# Nanobody variants against a DUF4258 domain-containing protein

The target is a DUF4258 domain-containing protein from Alphaproteobacteria: MKIVYGSHALDTLTERGIERAWVERTLAAPESVEPDPVHPDRMRAFRTVPERDGRVLRVVYVPIPGGARVVTMFLDRGRRRKA

The starting nanobody, numbered sequentially along its chain: EVQLVESGGGLVQAGGSLRLFCAASGFTHPVLFDAWLRQAPGKRREWVADISARGITFYADSVKDRFTISRDNAKNTVSLQMNSLKPEDTAIYFCARATIISYNPPSNQVTVYLYWGQGTQVTVSS

Backbone model:
């Protein structure tokens, strides 16, 4: 699986304190996946992040041949997995 | 060439144990993490466990306290000890490894590749 990060995605990781490995786990084996409701050519993948108290990471991506191009990501403040 | 080869799968009765092994070869880039995933017939791929380069582990709730992931850096192997097996653990188990394959400073673009092995079948009879 190929995972591509552009400048915006990389800046967002730094700004929000999100590790690249958390994004890769989320894309490789998401707990849920859905179409982006605003941009139907984009997808949203979700996975809990144990390193952040089980908070849910949302990854917004565009499917590409053999993988994904990451658009943005963020931790969902209103959702977390029980410890 | 890079290669991940799983072994140790088989048929086991419920309540039994198996140990899976993953042999890695040909990798020249630093490891970000190693993982075990599984896929049962008619279901999507499930994340089972992972271990970071620093040895920090994670487990899915469905396997927590029954499965243990470990790495032997000297042998470049990753293993999954599976105890108290249940019929719902029946699946093809894949090991996976994530590495950075390119970084392009002019475009400020990073590419990560997640590699999979061929998988090993685990069948748990009731």
């Amino acid at each position: 699986m190929k995972i591509v990060y552009g400048s915006h995605a990389l800046d967002t990781l730094t700004e929000r304190g999100i590790e690249r490995a958390w994004v890769e786990r989320t894309l490789a084996a998401p707990e849920s996946v859905e179409p982006d409701p605003v941009h139907p050519d984009r997808m949203r993948a979700f996975r809990t992040v144990p390193e952040r108290d089980g908070r849910v990471l949302r990854v917004v991506y565009v499917p590409i041949p053999g993988g994904a191009r990451v658009v943005t990501m963020f931790l969902d403040r209103g959702r977390r997995r029980k410890a | 060439e890079v290669q991940l080869v799983e072994s140790g799968g088989g048929l086991v009765q419920a309540g039994g144990s198996l140990r899976l092994f993953c042999a890695a070869s040909g990798f020249t880039h630093p490891v970000l993490f190693d993982a075990w995933l599984r896929q049962a017939p008619g279901k999507r791929r499930e994340w089972v466990a992972d271990i970071s380069a620093r040895g920090i582990t994670f487990y899915a709730d469905s396997v927590k306290d029954r499965f243990t992931i470990s790495r032997d850096n000297a042998k470049n192997t990753v293993s999954l000890q599976m105890n108290s097996l249940k019929p719902e653990d029946t699946a093809i188990y894949f090991c996976a490894r994530a590495t950075i394959i390119s970084y392009n400073p002019p475009s400020n673009q990073v590419t990560v590749y997640l590699y999979w092995g061929q998988g090993t079948q685990v069948t748990v009879s009731s």

All structures and binding outcomes here are computed, not measured.

## L114Y

What happens when L114, in the binder's CDR3 loop, becomes tyrosine? Predicted binding is far weaker. The leucine forms a backbone hydrogen bond with target M1, while the variant cannot be placed reliably on the target. The aromatic ring may be too bulky here.

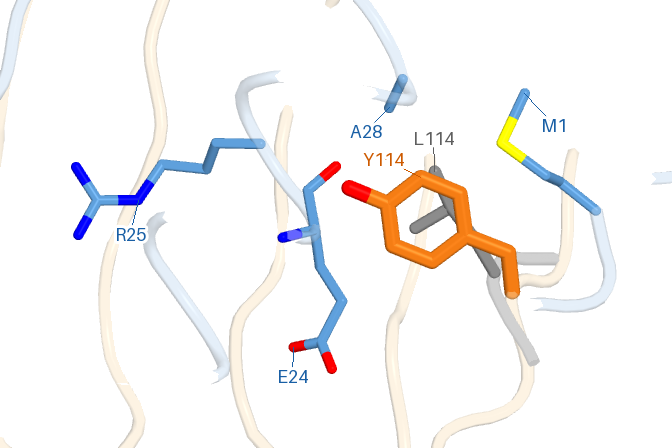
L114Y is laid onto the earlier pose near target M1, E24, R25 and A28, with the old side chain gray, the new one orange and target residues blue. Throughout, dashed lines are the polar contacts of just the one model drawn; some don't hold up in repeat predictions, and the text doesn't count them.

## V110K

How does lysine fare in place of V110, also in CDR3? It comes out far behind the start in the prediction. The valine pairs its backbone with target Y5 and rests against target L10. No convincing arrangement emerges with lysine, plausibly because a charge is costly beside that hydrophobic surface.

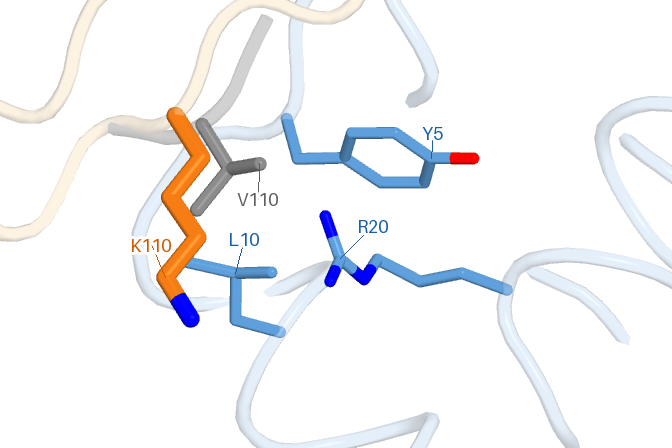
V110K is shown with target Y5, L10 and R20.

## F33I and L114V

What if F33I in CDR1 comes together with L114V? The modelled interaction gets much weaker, so the start remains the running best. Binder F33 originally lies against A21 and E24 on a target helix, and binder L114 bonds to target M1. With two mutations and no trustworthy structure, this round cannot assign the loss to either.

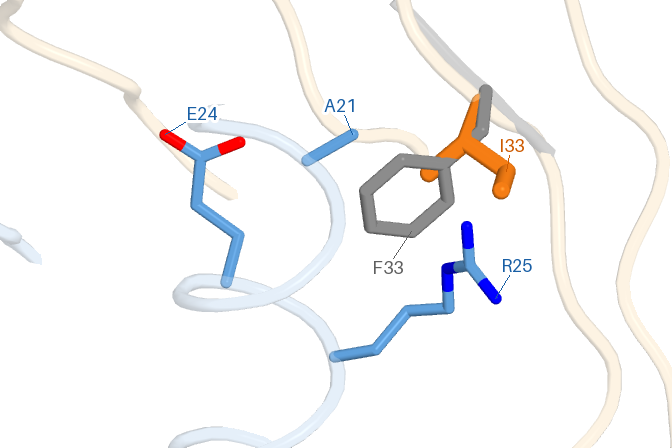
F33I is overlaid on the earlier pose beside target A21, E24 and R25.

## F58E and N108H

Where does F58E in CDR2, paired with N108H in CDR3, take us? This variant is predicted to bind worse. In the start, binder F58 touches target P50, while binder N108 sits against target S7 and shares a backbone hydrogen bond with it. The variant's placement is uncertain, so contacts cannot tell us why it slips.

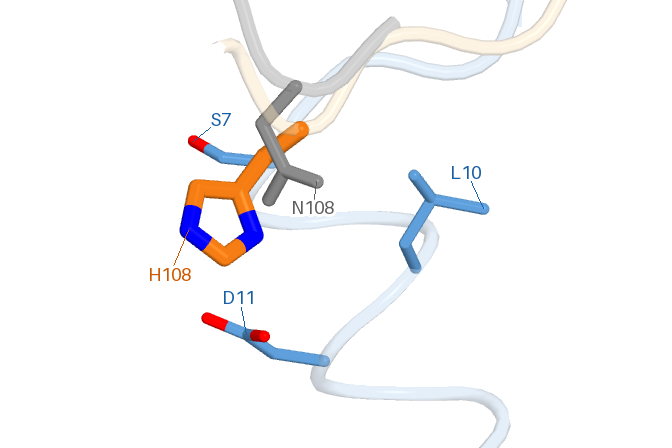
N108H appears beside target S7, L10 and D11.

## V112I

Does one extra carbon, V112I in CDR3, matter? Predicted binding is about the same, and valine stays. Yet the pose shifts: valine has a backbone bond to target I3 and touches Y5, whereas isoleucine bonds to target M1 and touches E24.

Binder L32 takes over from F33 against target A21 and E24, binder W47 leaves target R25, and binder D50 gains a salt bridge with target R47. These exchanges may roughly cancel.

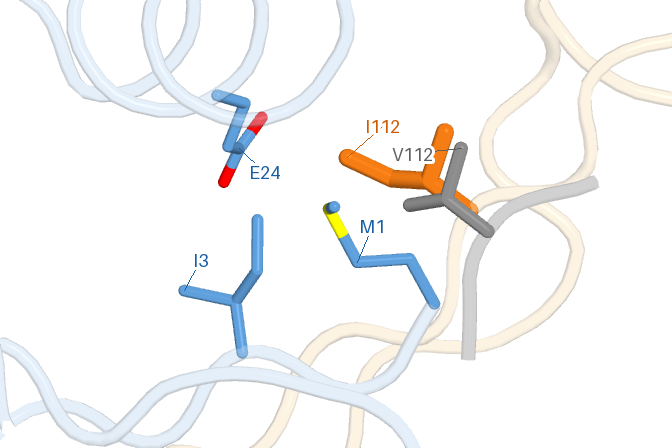
V112I is shown near target M1, I3 and E24, with the old binder laid onto the new pose.

## Y113E

What follows when Y113 in CDR3 becomes glutamate? Predicted binding is far stronger, making this the running best. Tyrosine lies against target M1 and K2, and glutamate keeps only the K2 contact. A negative side chain probably suits that positive lysine, although no salt bridge appears in this model.

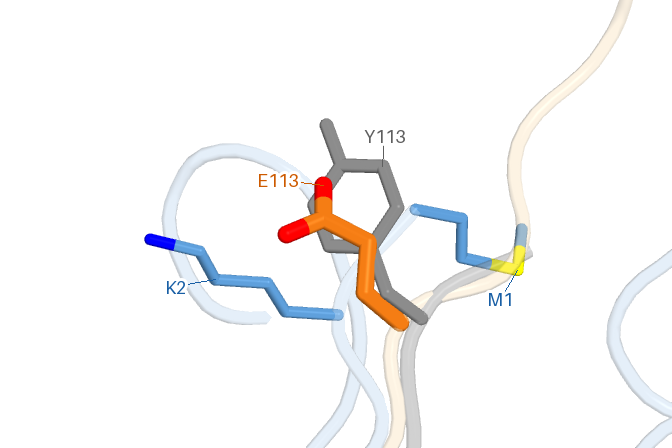
Y113E is shown with target M1 and K2.

## D50T

With E113 carried forward, what does D50T in CDR2 do? The design falls far behind in the prediction. Aspartate forms a salt bridge with target R25, while threonine makes no lasting contact with the target. Because this mutation comes alone, it is good evidence that the charge pair matters.

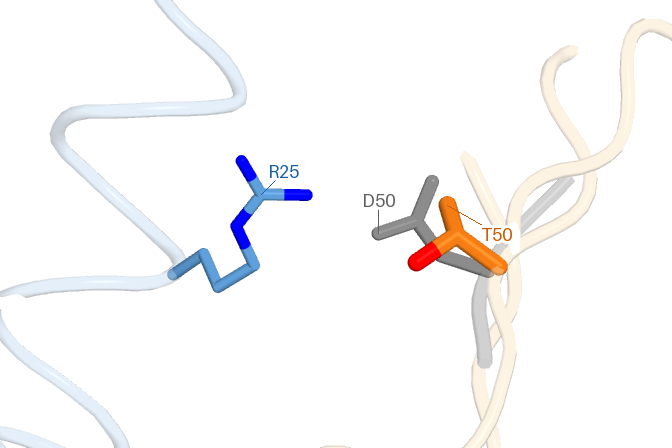
D50T appears with target R25.

## D50R and V112A

How about D50R together with V112A? Modelled binding is much weaker than for the running best, and no dependable pose emerges. Arginine would put a positive charge near target R25. Binder V112, which now touches target E24 while bonding to the I3 backbone, would lose some packing surface as alanine. Either change could contribute.

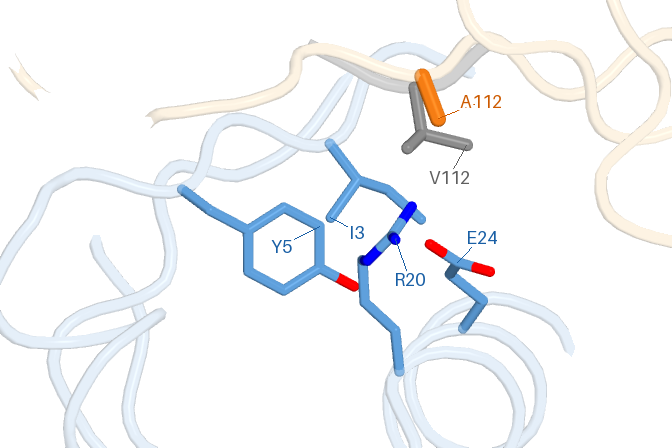
V112A is laid onto the earlier pose among target I3, Y5, R20 and E24.

## F33R

What happens if the binder's F33 becomes arginine? The variant is predicted to bind better and becomes the running best. Phenylalanine rests on target A21 and E24; arginine keeps the A21 contact and forms a salt bridge with E24. The new charge pair seems to outweigh a lost contact between binder W47 and target A29.

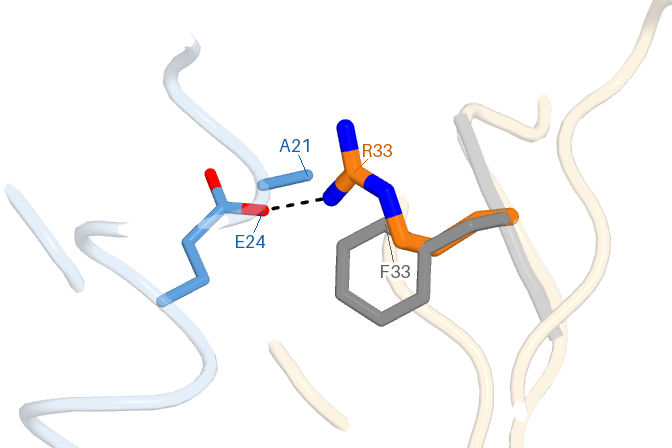
F33R is shown against target A21 and E24.

## N108T

On the design carrying R33 and E113, does N108T change anything? The prediction hardly moves, and asparagine is kept. Its backbone bond and packing with target S7 give way to threonine's glancing contacts with target Y5, S7 and L10. This end of the CDR3 contact may therefore contribute little.

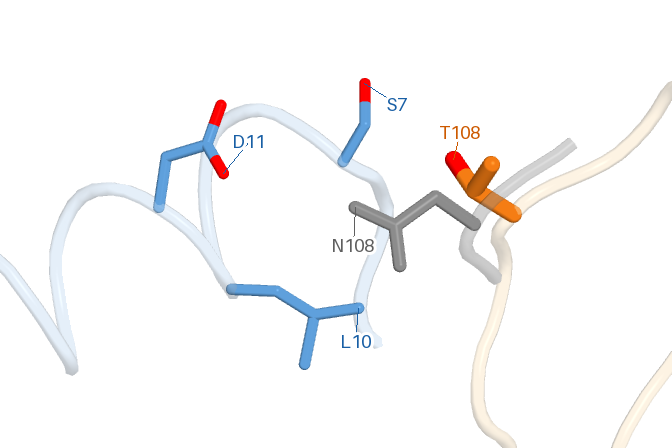
N108T appears near target S7, L10 and D11.

## R33K

How does lysine compare with arginine at binder position 33? The modelled interaction gets weaker, so R33 stays. Lysine still touches target A21, but it lacks the salt bridge to E24 and sits close to the positive target R25. Where the charge lands seems to matter as well as its sign.

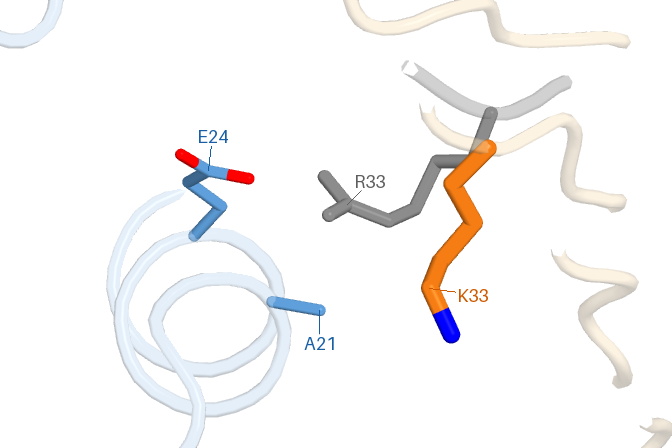
R33K is shown beside target A21 and E24.

## Q109Y

What does tyrosine do in place of Q109 in CDR3? The two come out about level in the prediction, and the running best is unchanged. Glutamine lies against target V4, and tyrosine against target G6. One contact appears to be worth about as much as the other.

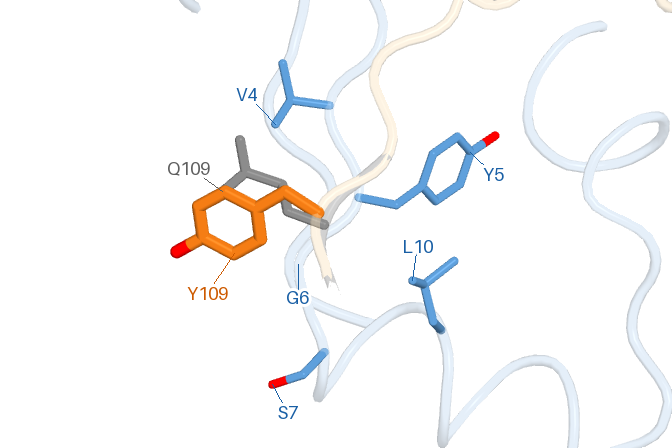
Q109Y appears with target V4, Y5, G6, S7 and L10.

## L114V

And L114V on its own? Predicted binding is essentially unchanged, so leucine remains. Valine preserves the backbone bond to target M1 and also nestles against that residue. Elsewhere, binder W47 gains contacts with target R47 and P50, binder F58 leaves target R25, and binder D50 comes near the like charge of target E51.

This points to F33I as the likelier cause of the earlier paired loss, though that round used a different background.

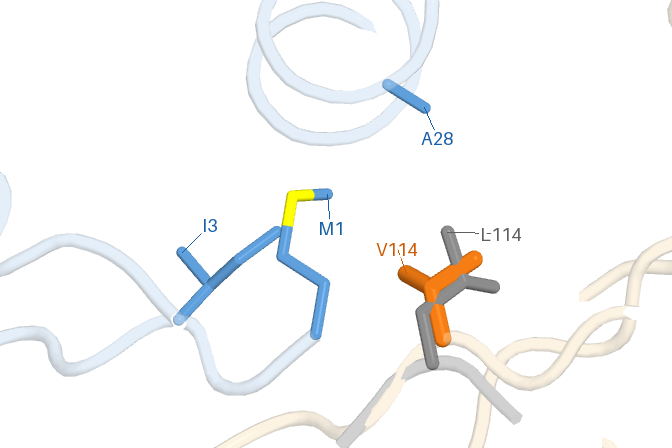
L114V is shown with target M1, I3 and A28.

## D50G and L114K

What comes of combining D50G with L114K? The pair is predicted to bind far worse, and its position on the target is unresolved. Glycine cannot supply the salt bridge to target R25, which by analogy with D50T could be enough to explain the drop. The effect of lysine, where leucine bonded to the backbone of target M1, cannot be separated out.

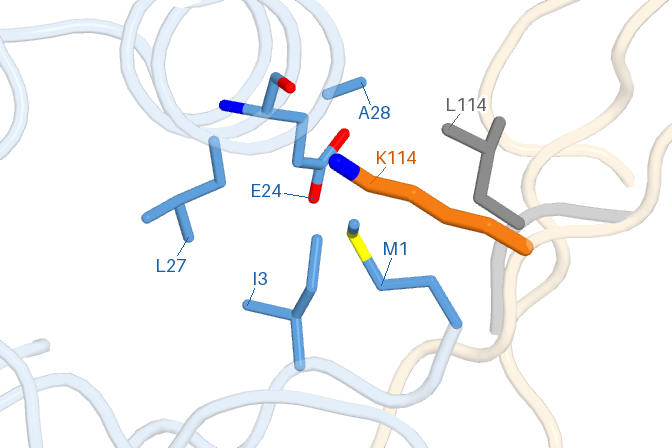
L114K is overlaid on the earlier pose near target M1, I3, E24, L27 and A28.

## V112Y

How does the running best respond to V112Y? Its predicted binding becomes much weaker, and valine is retained. Tyrosine keeps the backbone bond to target I3, trades contact with target E24 for Y5 and R20, and adds a hydrogen bond to R20. These contacts do not explain the loss. Since isoleucine is tolerated, the site may prefer a compact, branched side chain.

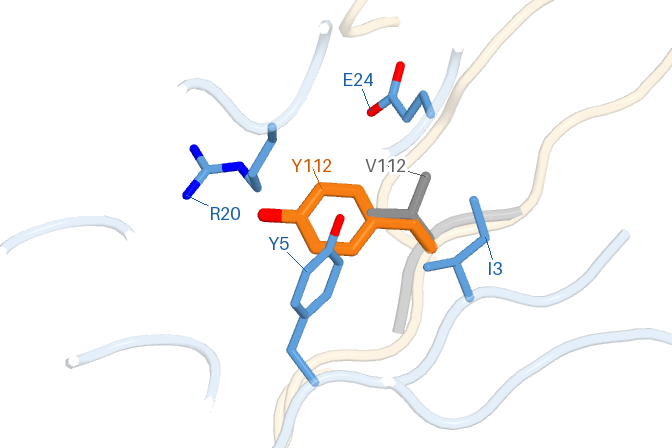
V112Y appears among target I3, Y5, R20 and E24.

## F58A and V110L

What do F58A and V110L do together? They come out ahead in the prediction, and both are kept. Binder F58 was resting on target R25, P50 and E51, whereas alanine only grazes R25 and E51. Leucine retains valine's backbone bond to target Y5 and its contact with L10, and adds packing against target Y5 and R20.

Binder E113 now forms a salt bridge with target K2, while binder L37 and W47 gain contacts with target A28 and P50, respectively. Fuller packing by leucine is a plausible contributor, but neither mutation is tested alone.

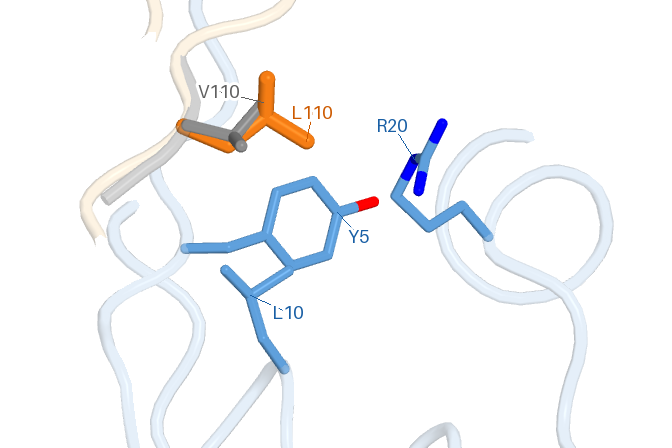
V110L is shown with target Y5, L10 and R20.

## What this target wants from a binder

The best design overall carries F33R, F58A, V110L and Y113E. Its interface is modelled with confidence, and it is predicted to bind far better than the start.

Its sequence: EVQLVESGGGLVQAGGSLRLFCAASGFTHPVLRDAWLRQAPGKRREWVADISARGITAYADSVKDRFTISRDNAKNTVSLQMNSLKPEDTAIYFCARATIISYNPPSNQLTVELYWGQGTQVTVSS

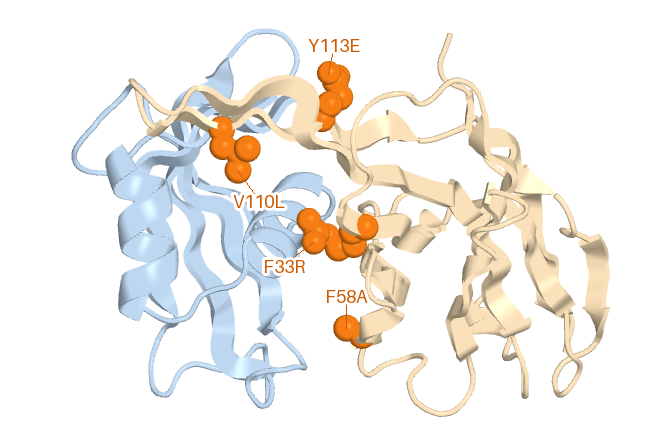
The whole final complex shows the target in pale blue and the binder in pale orange, with side chains that differ from the start as orange spheres.

The predictions favor a CDR3 that runs along the target's N-terminal strand, with binder positions 110, 112 and 114 bonding to the backbones of target Y5, I3 and M1. Aliphatic side chains suit these positions: leucine or valine at 110, valine or isoleucine at 112, and leucine or valine at 114.

They also favor three charge pairs: binder R33 with target E24, binder D50 with target R25, and binder E113 with target K2. The binder's framework adds contacts through L37, R45, W47 and W116. Binder positions 108 and 109 allow some variation, and 58 needs no aromatic ring, at least alongside L110.

The changes to avoid, by these predictions, are tyrosine at binder position 112 or 114, lysine at 33 or 110, and loss of the aspartate at 50.